# Designing a minibinder for a Gracilibacillus methyltransferase

The target is methylated-DNA--protein-cysteine methyltransferase from Gracilibacillus, or possibly one domain of it.

Target sequence: MYYTEYESPLGILTLISQENYLIRMEFGSFEDKHQKINKWLSKNMLPLELKKDQVPFQDILEQLNEYFYQKRRTFTIPYKFYGTSFQQKVWEALATQVPYGTTCSYQEIAHIVGSPKAVRAVGGANNQNPISIIVPCHRIIGKSGKLVGYGGGIDKKEFLLRLEKKH

Starting binder: MSEEERKELARKYLEQMVKYHEEGDYVKLYEYVDKVFEEAGFTKEEALELLREMGLDEFVEENAISYFDIYLAYQ

Co-folded model of the target and the binder:
Amino acid sequence: MYYTEYESPLGILTLISQENYLIRMEFGSFEDKHQKINKWLSKNMLPLELKKDQVPFQDILEQLNEYFYQKRRTFTIPYKFYGTSFQQKVWEALATQVPYGTTCSYQEIAHIVGSPKAVRAVGGANNQNPISIIVPCHRIIGKSGKLVGYGGGIDKKEFLLRLEKKH
Amino acid sequence: MSEEERKELARKYLEQMVKYHEEGDYVKLYEYVDKVFEEAGFTKEEALELLREMGLDEFVEENAISYFDIYLAYQ
């Protein structure tokens, strides 16, 4: 398995790949996030051996550049989810049904995943999004339009929403 | 119930919340969040402070604020 770092306008992103699939992308340097990443790998029965190599990430790094320069609205990178069945349903709904430049409510996602009473659980799954940006957890908002339930920080959510809204 | 007893009860509920966070069991997680607020009578700020006293500062910043904000928004 490989990792690399990407310098974004929001700080360093750490990316992890397995067999040409992106499996994790999160804000923070690898050094700062190493213990959290090891715990997550162990929890999902994944190898703890990570080699630093940018080559497996060339496509996603190019797409991230295009995204932050507002020349890309969709990602075509192969990715794979590790998580509970419910978590994966929420992440897939976000990734496939909430387009660039739009937002959705927690309640709308709960309906999409077939659990309309599970609004709070959708918030929990959104908070545990393993692949930031590609799974657009920043596009989900509270019923009053308030920015709640974002584990990457409200400032990052605001930045990403503004980035996408300028179009 | 004394303040010390309330605090010990809230600590036990918060430990369960952390456990179910690790398991990805949000139904159980929010059952214990509810117990912290409704049974132990804690406010959001009191619960966050207790988590910090328990040595869980990173969990507060990355998870607990979000869980509590969602709980309060969708009571």

All structures and binding changes here are computed predictions, not laboratory measurements.

## Design 1: Tyr30Ala + Tyr67Asn + Ile70Tyr

Problem: In the starting binder, Tyr30 on helix 2 rests against target Arg120. On helix 4, Tyr67 meets target Gly124, and Ile70 contacts target Tyr106, Arg120, Val148 and Gly149. What do these edits do to predicted affinity?

Solution: They lower it sharply, leaving no reliable bound arrangement. Shrinking two aromatic residues while enlarging Ile70 may spoil the fit, though the effects cannot be separated. The starting binder remains the current lead.

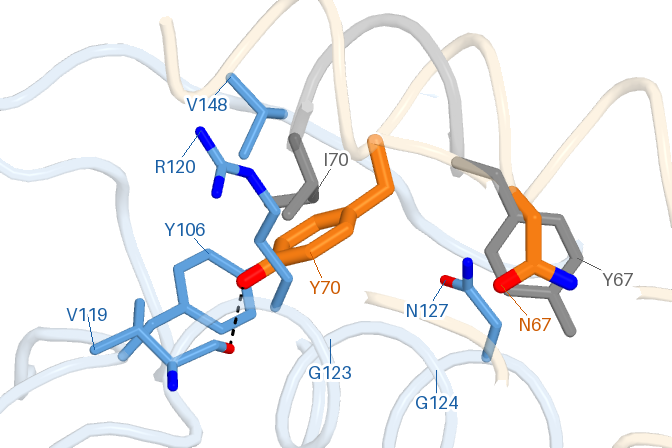
Ile70Tyr and Tyr67Asn near target Tyr106, Arg120 and Gly124, with old side chains gray, new ones orange and target residues blue. Throughout, dashed lines are the polar contacts of just the one model drawn; some don't hold up in repeat predictions, and the text doesn't count them.

## Design 2: His21Asn + Tyr30Phe + Glu62Asp

Problem: Binder His21, on helix 1, grazes target Lys43 and Gln128, and Tyr30 lies against target Arg120. Glu62, on helix 4, forms salt bridges with target Lys33 and Lys36. How is predicted binding affected?

Solution: Positively, and all three edits carry forward. Binder Asn21 hydrogen-bonds to target Gln128, Phe30 stays against Arg120, and Asp62 still pairs with Lys36. Binder Ser66 and Tyr67 gain hydrogen bonds to target Asn127 and Gln128 respectively, although Ile70 loses some packing. The added polar contacts may explain the gain, but no single edit can claim it.

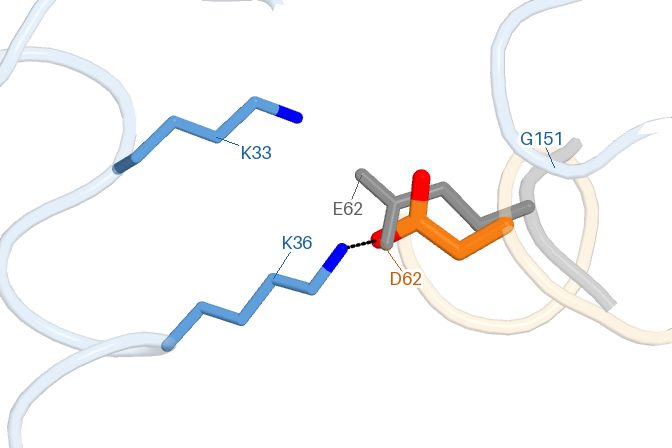
Glu62Asp beside target Lys33 and Lys36.

## Design 3: Tyr26Trp + Phe30Trp + Tyr67Gln

Problem: Binder Tyr26, on helix 2, nestles against target Phe86, Ala121, Gly124 and Ala125, hydrogen-bonding to Gln87 and the Gly124 backbone. Phe30 meets target Arg120, and Tyr67 contacts target Gly124, Asn127 and Gln128. What is the expected effect on affinity?

Solution: Predicted affinity falls steeply, and no convincing complex forms. Tryptophan is bulkier than either residue it replaces and lacks tyrosine's hydroxyl, so crowding and lost hydrogen bonds are plausible causes. The current lead stands.

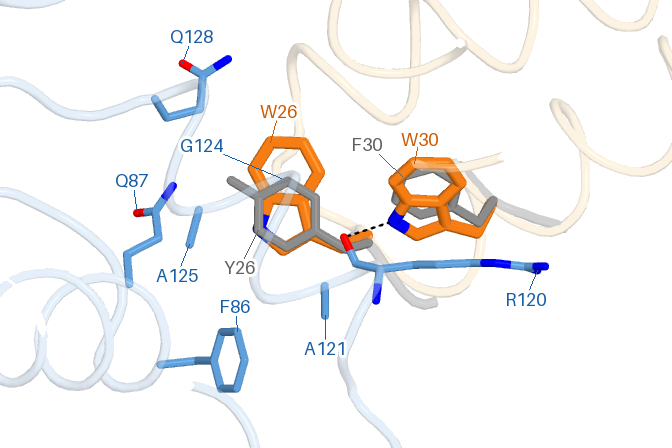
Tyr26Trp and Phe30Trp with target Phe86, Gln87 and Arg120.

## Design 4: Tyr26Arg + Ile70Val

Problem: Binder Tyr26 covers the target patch between Phe86 and Ala125, while Ile70 sits against target Arg120 and Gly123. Does this variant improve predicted binding?

Solution: No, it is a large regression with no dependable docked structure, and it is dropped. Arginine puts a flexible, charged side chain on a mostly nonpolar patch, and valine offers less packing surface than isoleucine. Either could be responsible.

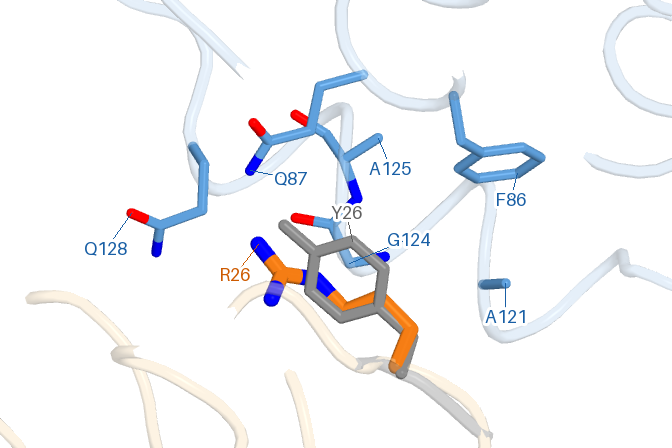
Tyr26Arg, overlaid on the earlier design's pose, near target Phe86, Gln87 and Gly124.

## Design 5: Gln16Lys

Problem: Binder Gln16, on helix 1, has no lasting contact with the target. What does lysine here do to predicted affinity?

Solution: It leaves it essentially unchanged. Lys16 also stays clear of the target, so the new charge probably has little to act on. The current lead keeps Gln16.

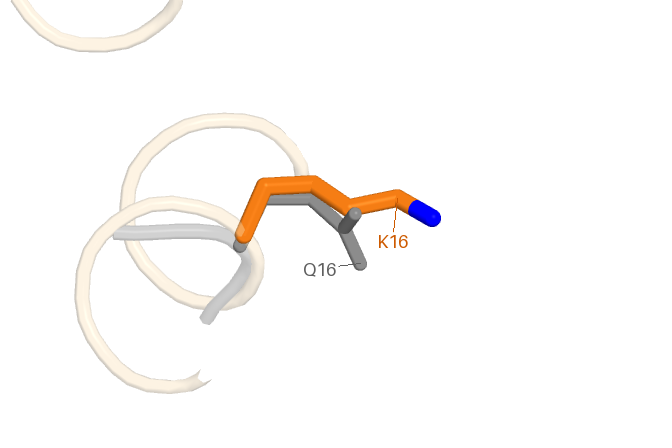
Gln16Lys, with no target residue near enough to draw.

## Design 6: Asn21Leu + Tyr67Met + Tyr74Glu

Problem: Binder Asn21 hydrogen-bonds to target Gln128, and Tyr67 to target Asn127 and Gln128. Tyr74, late in helix 4, lies against target Tyr106, Val119 and Lys143 and hydrogen-bonds to the Lys143 backbone. How is predicted binding affected?

Solution: Negatively, so the edits are discarded. Binder Leu21 and Met67 still touch the target but lose their hydrogen bonds, as do Asn63 and Ser66. Glu74 keeps the backbone bond but no longer packs against target Tyr106 or Lys143. These losses seem to outweigh a new salt bridge between binder Glu58 and target Lys33.

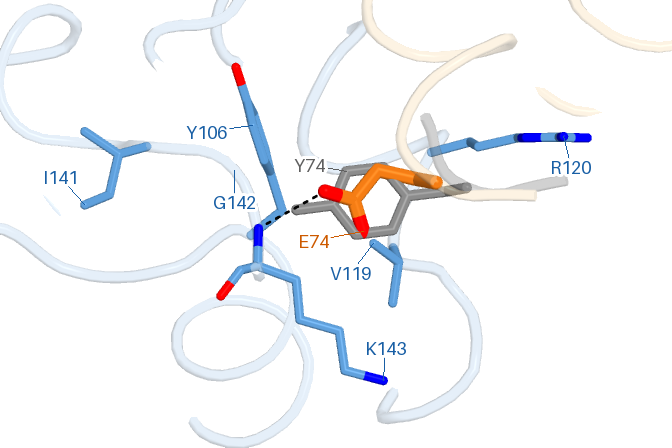
Tyr74Glu among target Tyr106, Val119 and Lys143.

## Design 7: Glu22Gln + Phe30Trp + Asp62Asn

Problem: Binder Glu22, on helix 1, makes a backbone hydrogen bond with target Lys43. Phe30 contacts target Arg120, and Asp62 pairs with target Lys36. What effect on affinity would you expect?

Solution: Predicted affinity decreases greatly, and the binder finds no trustworthy position. Neutral asparagine cannot form the salt bridge, and tryptophan may be oversized beside target Arg120, but neither cause is isolated. The current lead is kept.

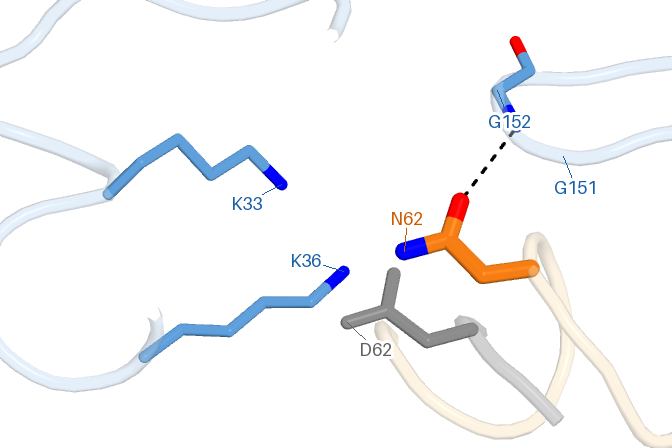
Asp62Asn near target Lys33 and Lys36.

## Design 8: Asp62Tyr

Problem: Besides its salt bridge to target Lys36, binder Asp62 makes a backbone hydrogen bond with target Asn127. Is tyrosine an improvement in predicted binding?

Solution: No, it is a major regression and is rejected. Binder Tyr62 retains the backbone bond, leans on target Lys33 and hydrogen-bonds to it, but the salt bridge is gone. This lone edit suggests that the target's lysines favor a compact, negatively charged partner.

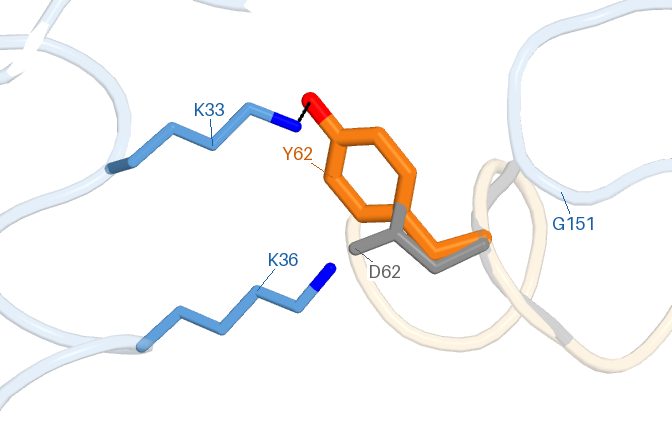
Asp62Tyr next to target Lys33 and Lys36.

## Design 9: Asp69Glu + Tyr74Phe

Problem: Binder Asp69, on helix 4, brushes target Val148 and Gly149. Tyr74 contacts target Tyr106, Val119 and Lys143, hydrogen-bonding to the backbone of the last. What happens to predicted affinity?

Solution: It stays about the same, and neither edit is kept. Binder Glu69 gains a hydrogen bond to the target's Gly149 backbone. Phe74 loses target Lys143, but keeps Tyr106 and Val119 and makes a backbone hydrogen bond with Arg120. The hydroxyl may be dispensable, or the changes may cancel.

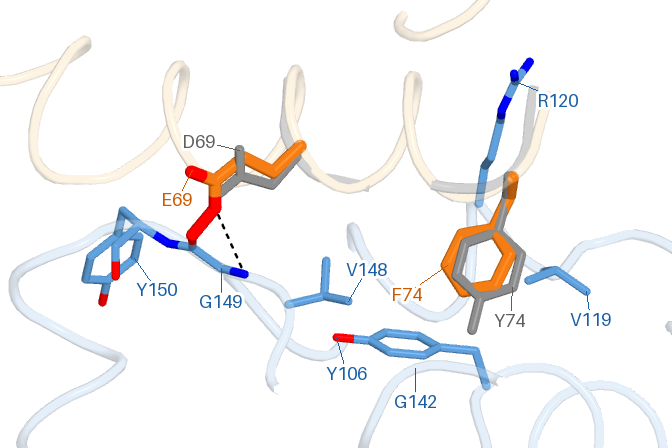
Tyr74Phe and Asp69Glu with target Tyr106, Val119 and Gly149.

## Design 10: Gly24Ala

Problem: Binder Gly24, in the loop between helices 1 and 2, only skims target Gln87. How does adding a methyl group affect predicted binding?

Solution: Positively, and Ala24 joins the current lead. It only lightly touches target Thr84 and Gln87, so contacts do not really explain the gain. Alanine is less flexible than glycine and may steady the loop leading to binder Tyr26.

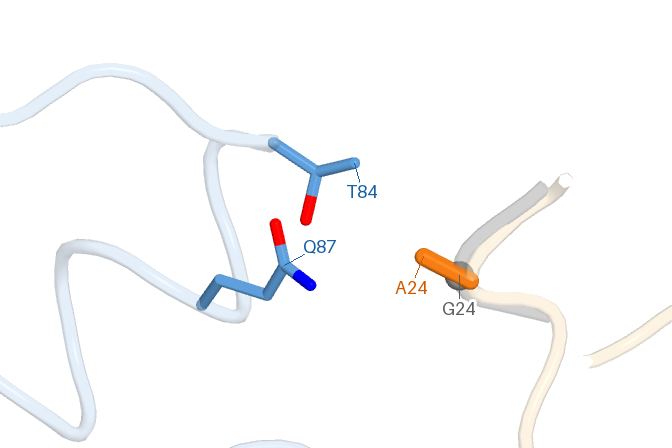
Gly24Ala beside target Thr84 and Gln87.

## Design 11: Tyr26Glu + Ala73Val

Problem: Binder Tyr26 contacts target Phe86, Gln87, Ala121, Gly124 and Ala125, while Ala73, on helix 4, just reaches target Val148. How would you assess the effect on predicted affinity?

Solution: It decreases, and the current lead holds. Binder Glu26 still hydrogen-bonds to target Gln87 and touches Ala121 and Gly124, but loses Phe86, Ala125 and the Gly124 backbone bond. Val73 makes only glancing contacts. The missing ring is the likelier cause, as a carboxylate covers nonpolar surface poorly.

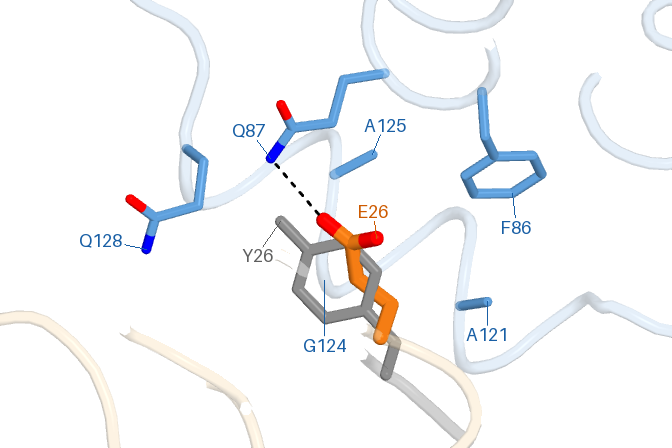
Tyr26Glu near target Phe86, Gln87 and Ala125.

## Design 12: Glu58Asp + Gln75Arg

Problem: Binder Glu58, on helix 4, grazes target Lys36, and the terminal Gln75 grazes target Arg120. Does this variant improve predicted binding?

Solution: No, predicted binding is about level, so the edits are left behind. Neither new side chain holds a contact. Nearby, binder Tyr71 lets go of target Arg120 while Tyr74 settles against it. Both edited positions appear peripheral.

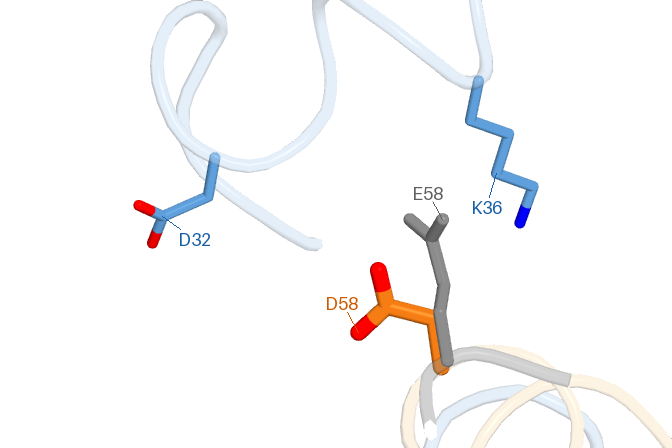
Glu58Asp near target Asp32 and Lys36.

## Design 13: Phe30Ile

Problem: Binder Phe30 lies against target Arg120. What does isoleucine, also hydrophobic, do to predicted affinity?

Solution: It lowers it severely, so Phe30 stays. Binder Ile30 still touches target Arg120, and Ile70 even gains packing, so the contacts alone do not explain the drop. A flat ring may suit arginine better than a branched side chain does. Shape and size both seem to count, since the designs with Trp30 also fare poorly.

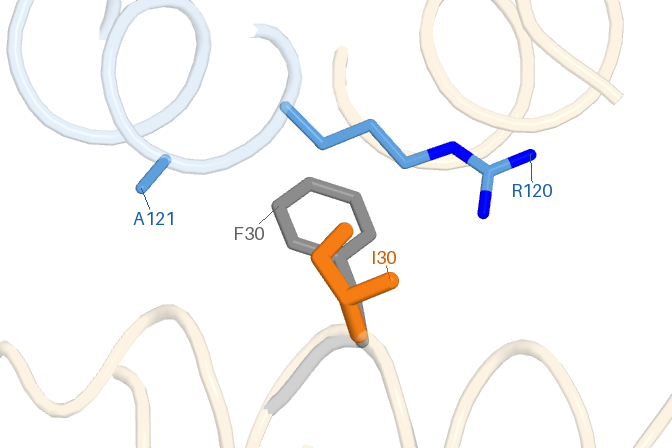
Phe30Ile beside target Arg120 and Ala121.

## Design 14: Asp62Glu + Ile70Tyr + Gln75Glu

Problem: In the current lead, Asp62 pairs with target Lys33 and Lys36, Ile70 contacts target Arg120 and Gly123, and Gln75 brushes Arg120. How is predicted binding affected?

Solution: Very negatively, and nothing carries forward. Binder Glu62 keeps the salt bridges, and Glu75 remains marginal. Tyr70 spreads across target Tyr106, Gly123, Val148 and Gly149 but leaves Arg120. Meanwhile binder Tyr26 loses its bond to target Gly124, and Ser66 leaves target Gly149. The larger ring may pry the surfaces apart, consistent with Design 1, though neither design tests it alone.

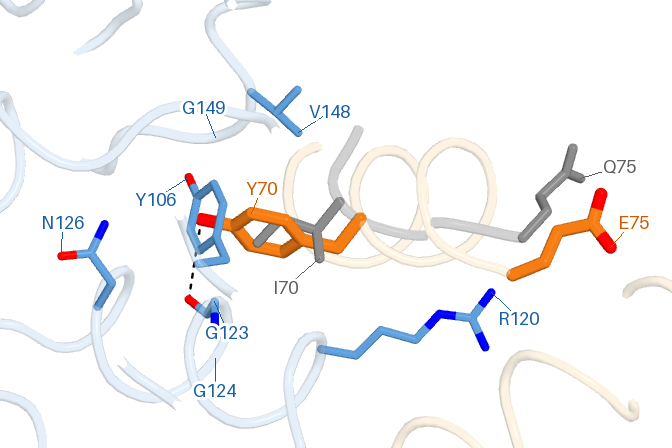
Ile70Tyr and Gln75Glu with target Tyr106, Arg120 and Gly123.

## Design 15: Gln16Leu + Tyr67His

Problem: Binder Gln16 has no stable target contact. Tyr67 rests on target Gly124 and Asn127 and hydrogen-bonds to Gln128. What is the expected effect on affinity?

Solution: Predicted affinity increases, and both edits enter the current lead. Binder Leu16 stays off the target, and His67 touches only target Asn127. Binder Asn63, Ser66 and Tyr71 lose hydrogen bonds, but Asn21 and Tyr26 gain them with target Gln128. The smaller ring may let those residues settle closer, although leucine could also contribute by stabilizing helix 1.

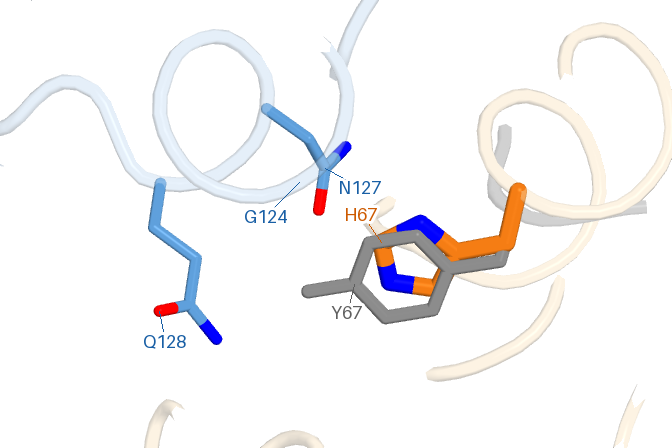
Tyr67His near target Gly124, Asn127 and Gln128.

## Design 16: Tyr26Ser + His67Asn

Problem: Binder Tyr26 spans target Phe86, Gln87, Ala121, Gly124, Ala125 and Gln128, while His67 rests on target Asn127. Does this variant represent an improvement in predicted binding?

Solution: No, it is a steep regression with no credible complex, and it is set aside. Serine has a hydroxyl but lacks tyrosine's reach and broad surface, which probably leaves the patch uncovered. Losing the ring at binder position 67 may add to the cost.

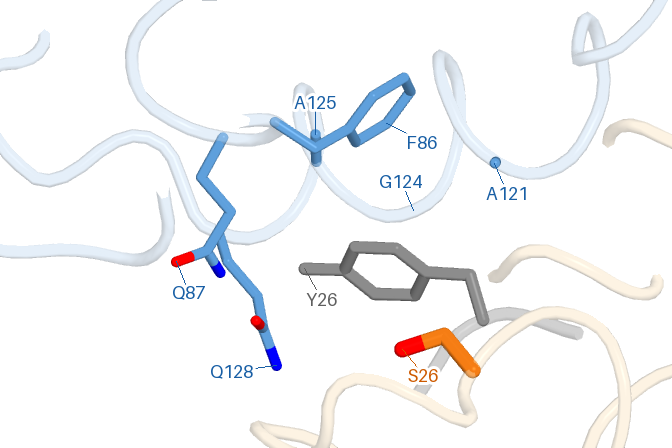
Tyr26Ser, overlaid on the earlier design's pose, near target Phe86, Gln87 and Gln128.

## What this target wants from a binder

Design 15 is the best overall, with a confidently modelled interface and far better predicted binding than the start. It carries Gln16Leu + His21Asn + Gly24Ala + Tyr30Phe + Glu62Asp + Tyr67His.

Final binder: MSEEERKELARKYLELMVKYNEEADYVKLFEYVDKVFEEAGFTKEEALELLREMGLDEFVEDNAISHFDIYLAYQ

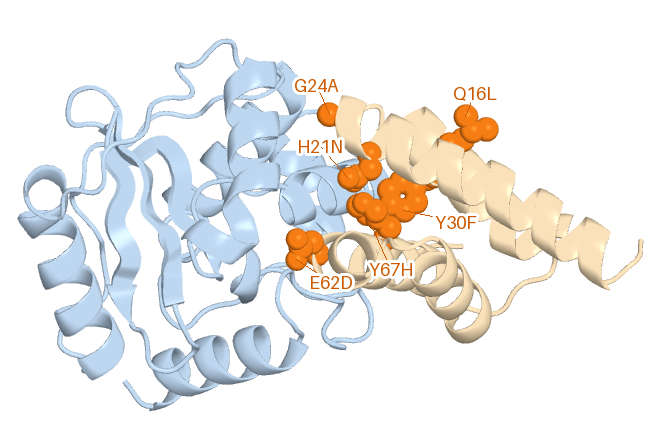
The final complex, with the target pale blue, the binder pale orange and side chains that differ from the start as orange spheres.

On binder helix 2, the predictions favor Tyr26, whose ring covers target Phe86, Ala121 and Ala125 while it hydrogen-bonds to Gln87, Gly124 and Gln128. Every design replacing it scores worse, though always alongside other edits. They also favor Phe30 against target Arg120, which pairs with binder Asp34. Just before this helix, Ala24 is preferred to glycine, and Asn21 offers target Gln128 a polar partner.

On binder helix 4, the predictions favor an acid at 62 for target Lys33 and Lys36, and a modest ring such as His67 against target Asn127. Ile70 fits among target Tyr106, Arg120, Gly123 and Val148, and an aromatic residue at 74 covers target Tyr106 and Val119. Binder positions 16, 58 and 75 appear more tolerant.

The clearest things to avoid, each predicted to be costly by itself, are isoleucine at binder position 30 and tyrosine at 62. Combined edits also argue against replacing Tyr26, putting tryptophan at 30, resizing Ile70 or removing the ring at 67.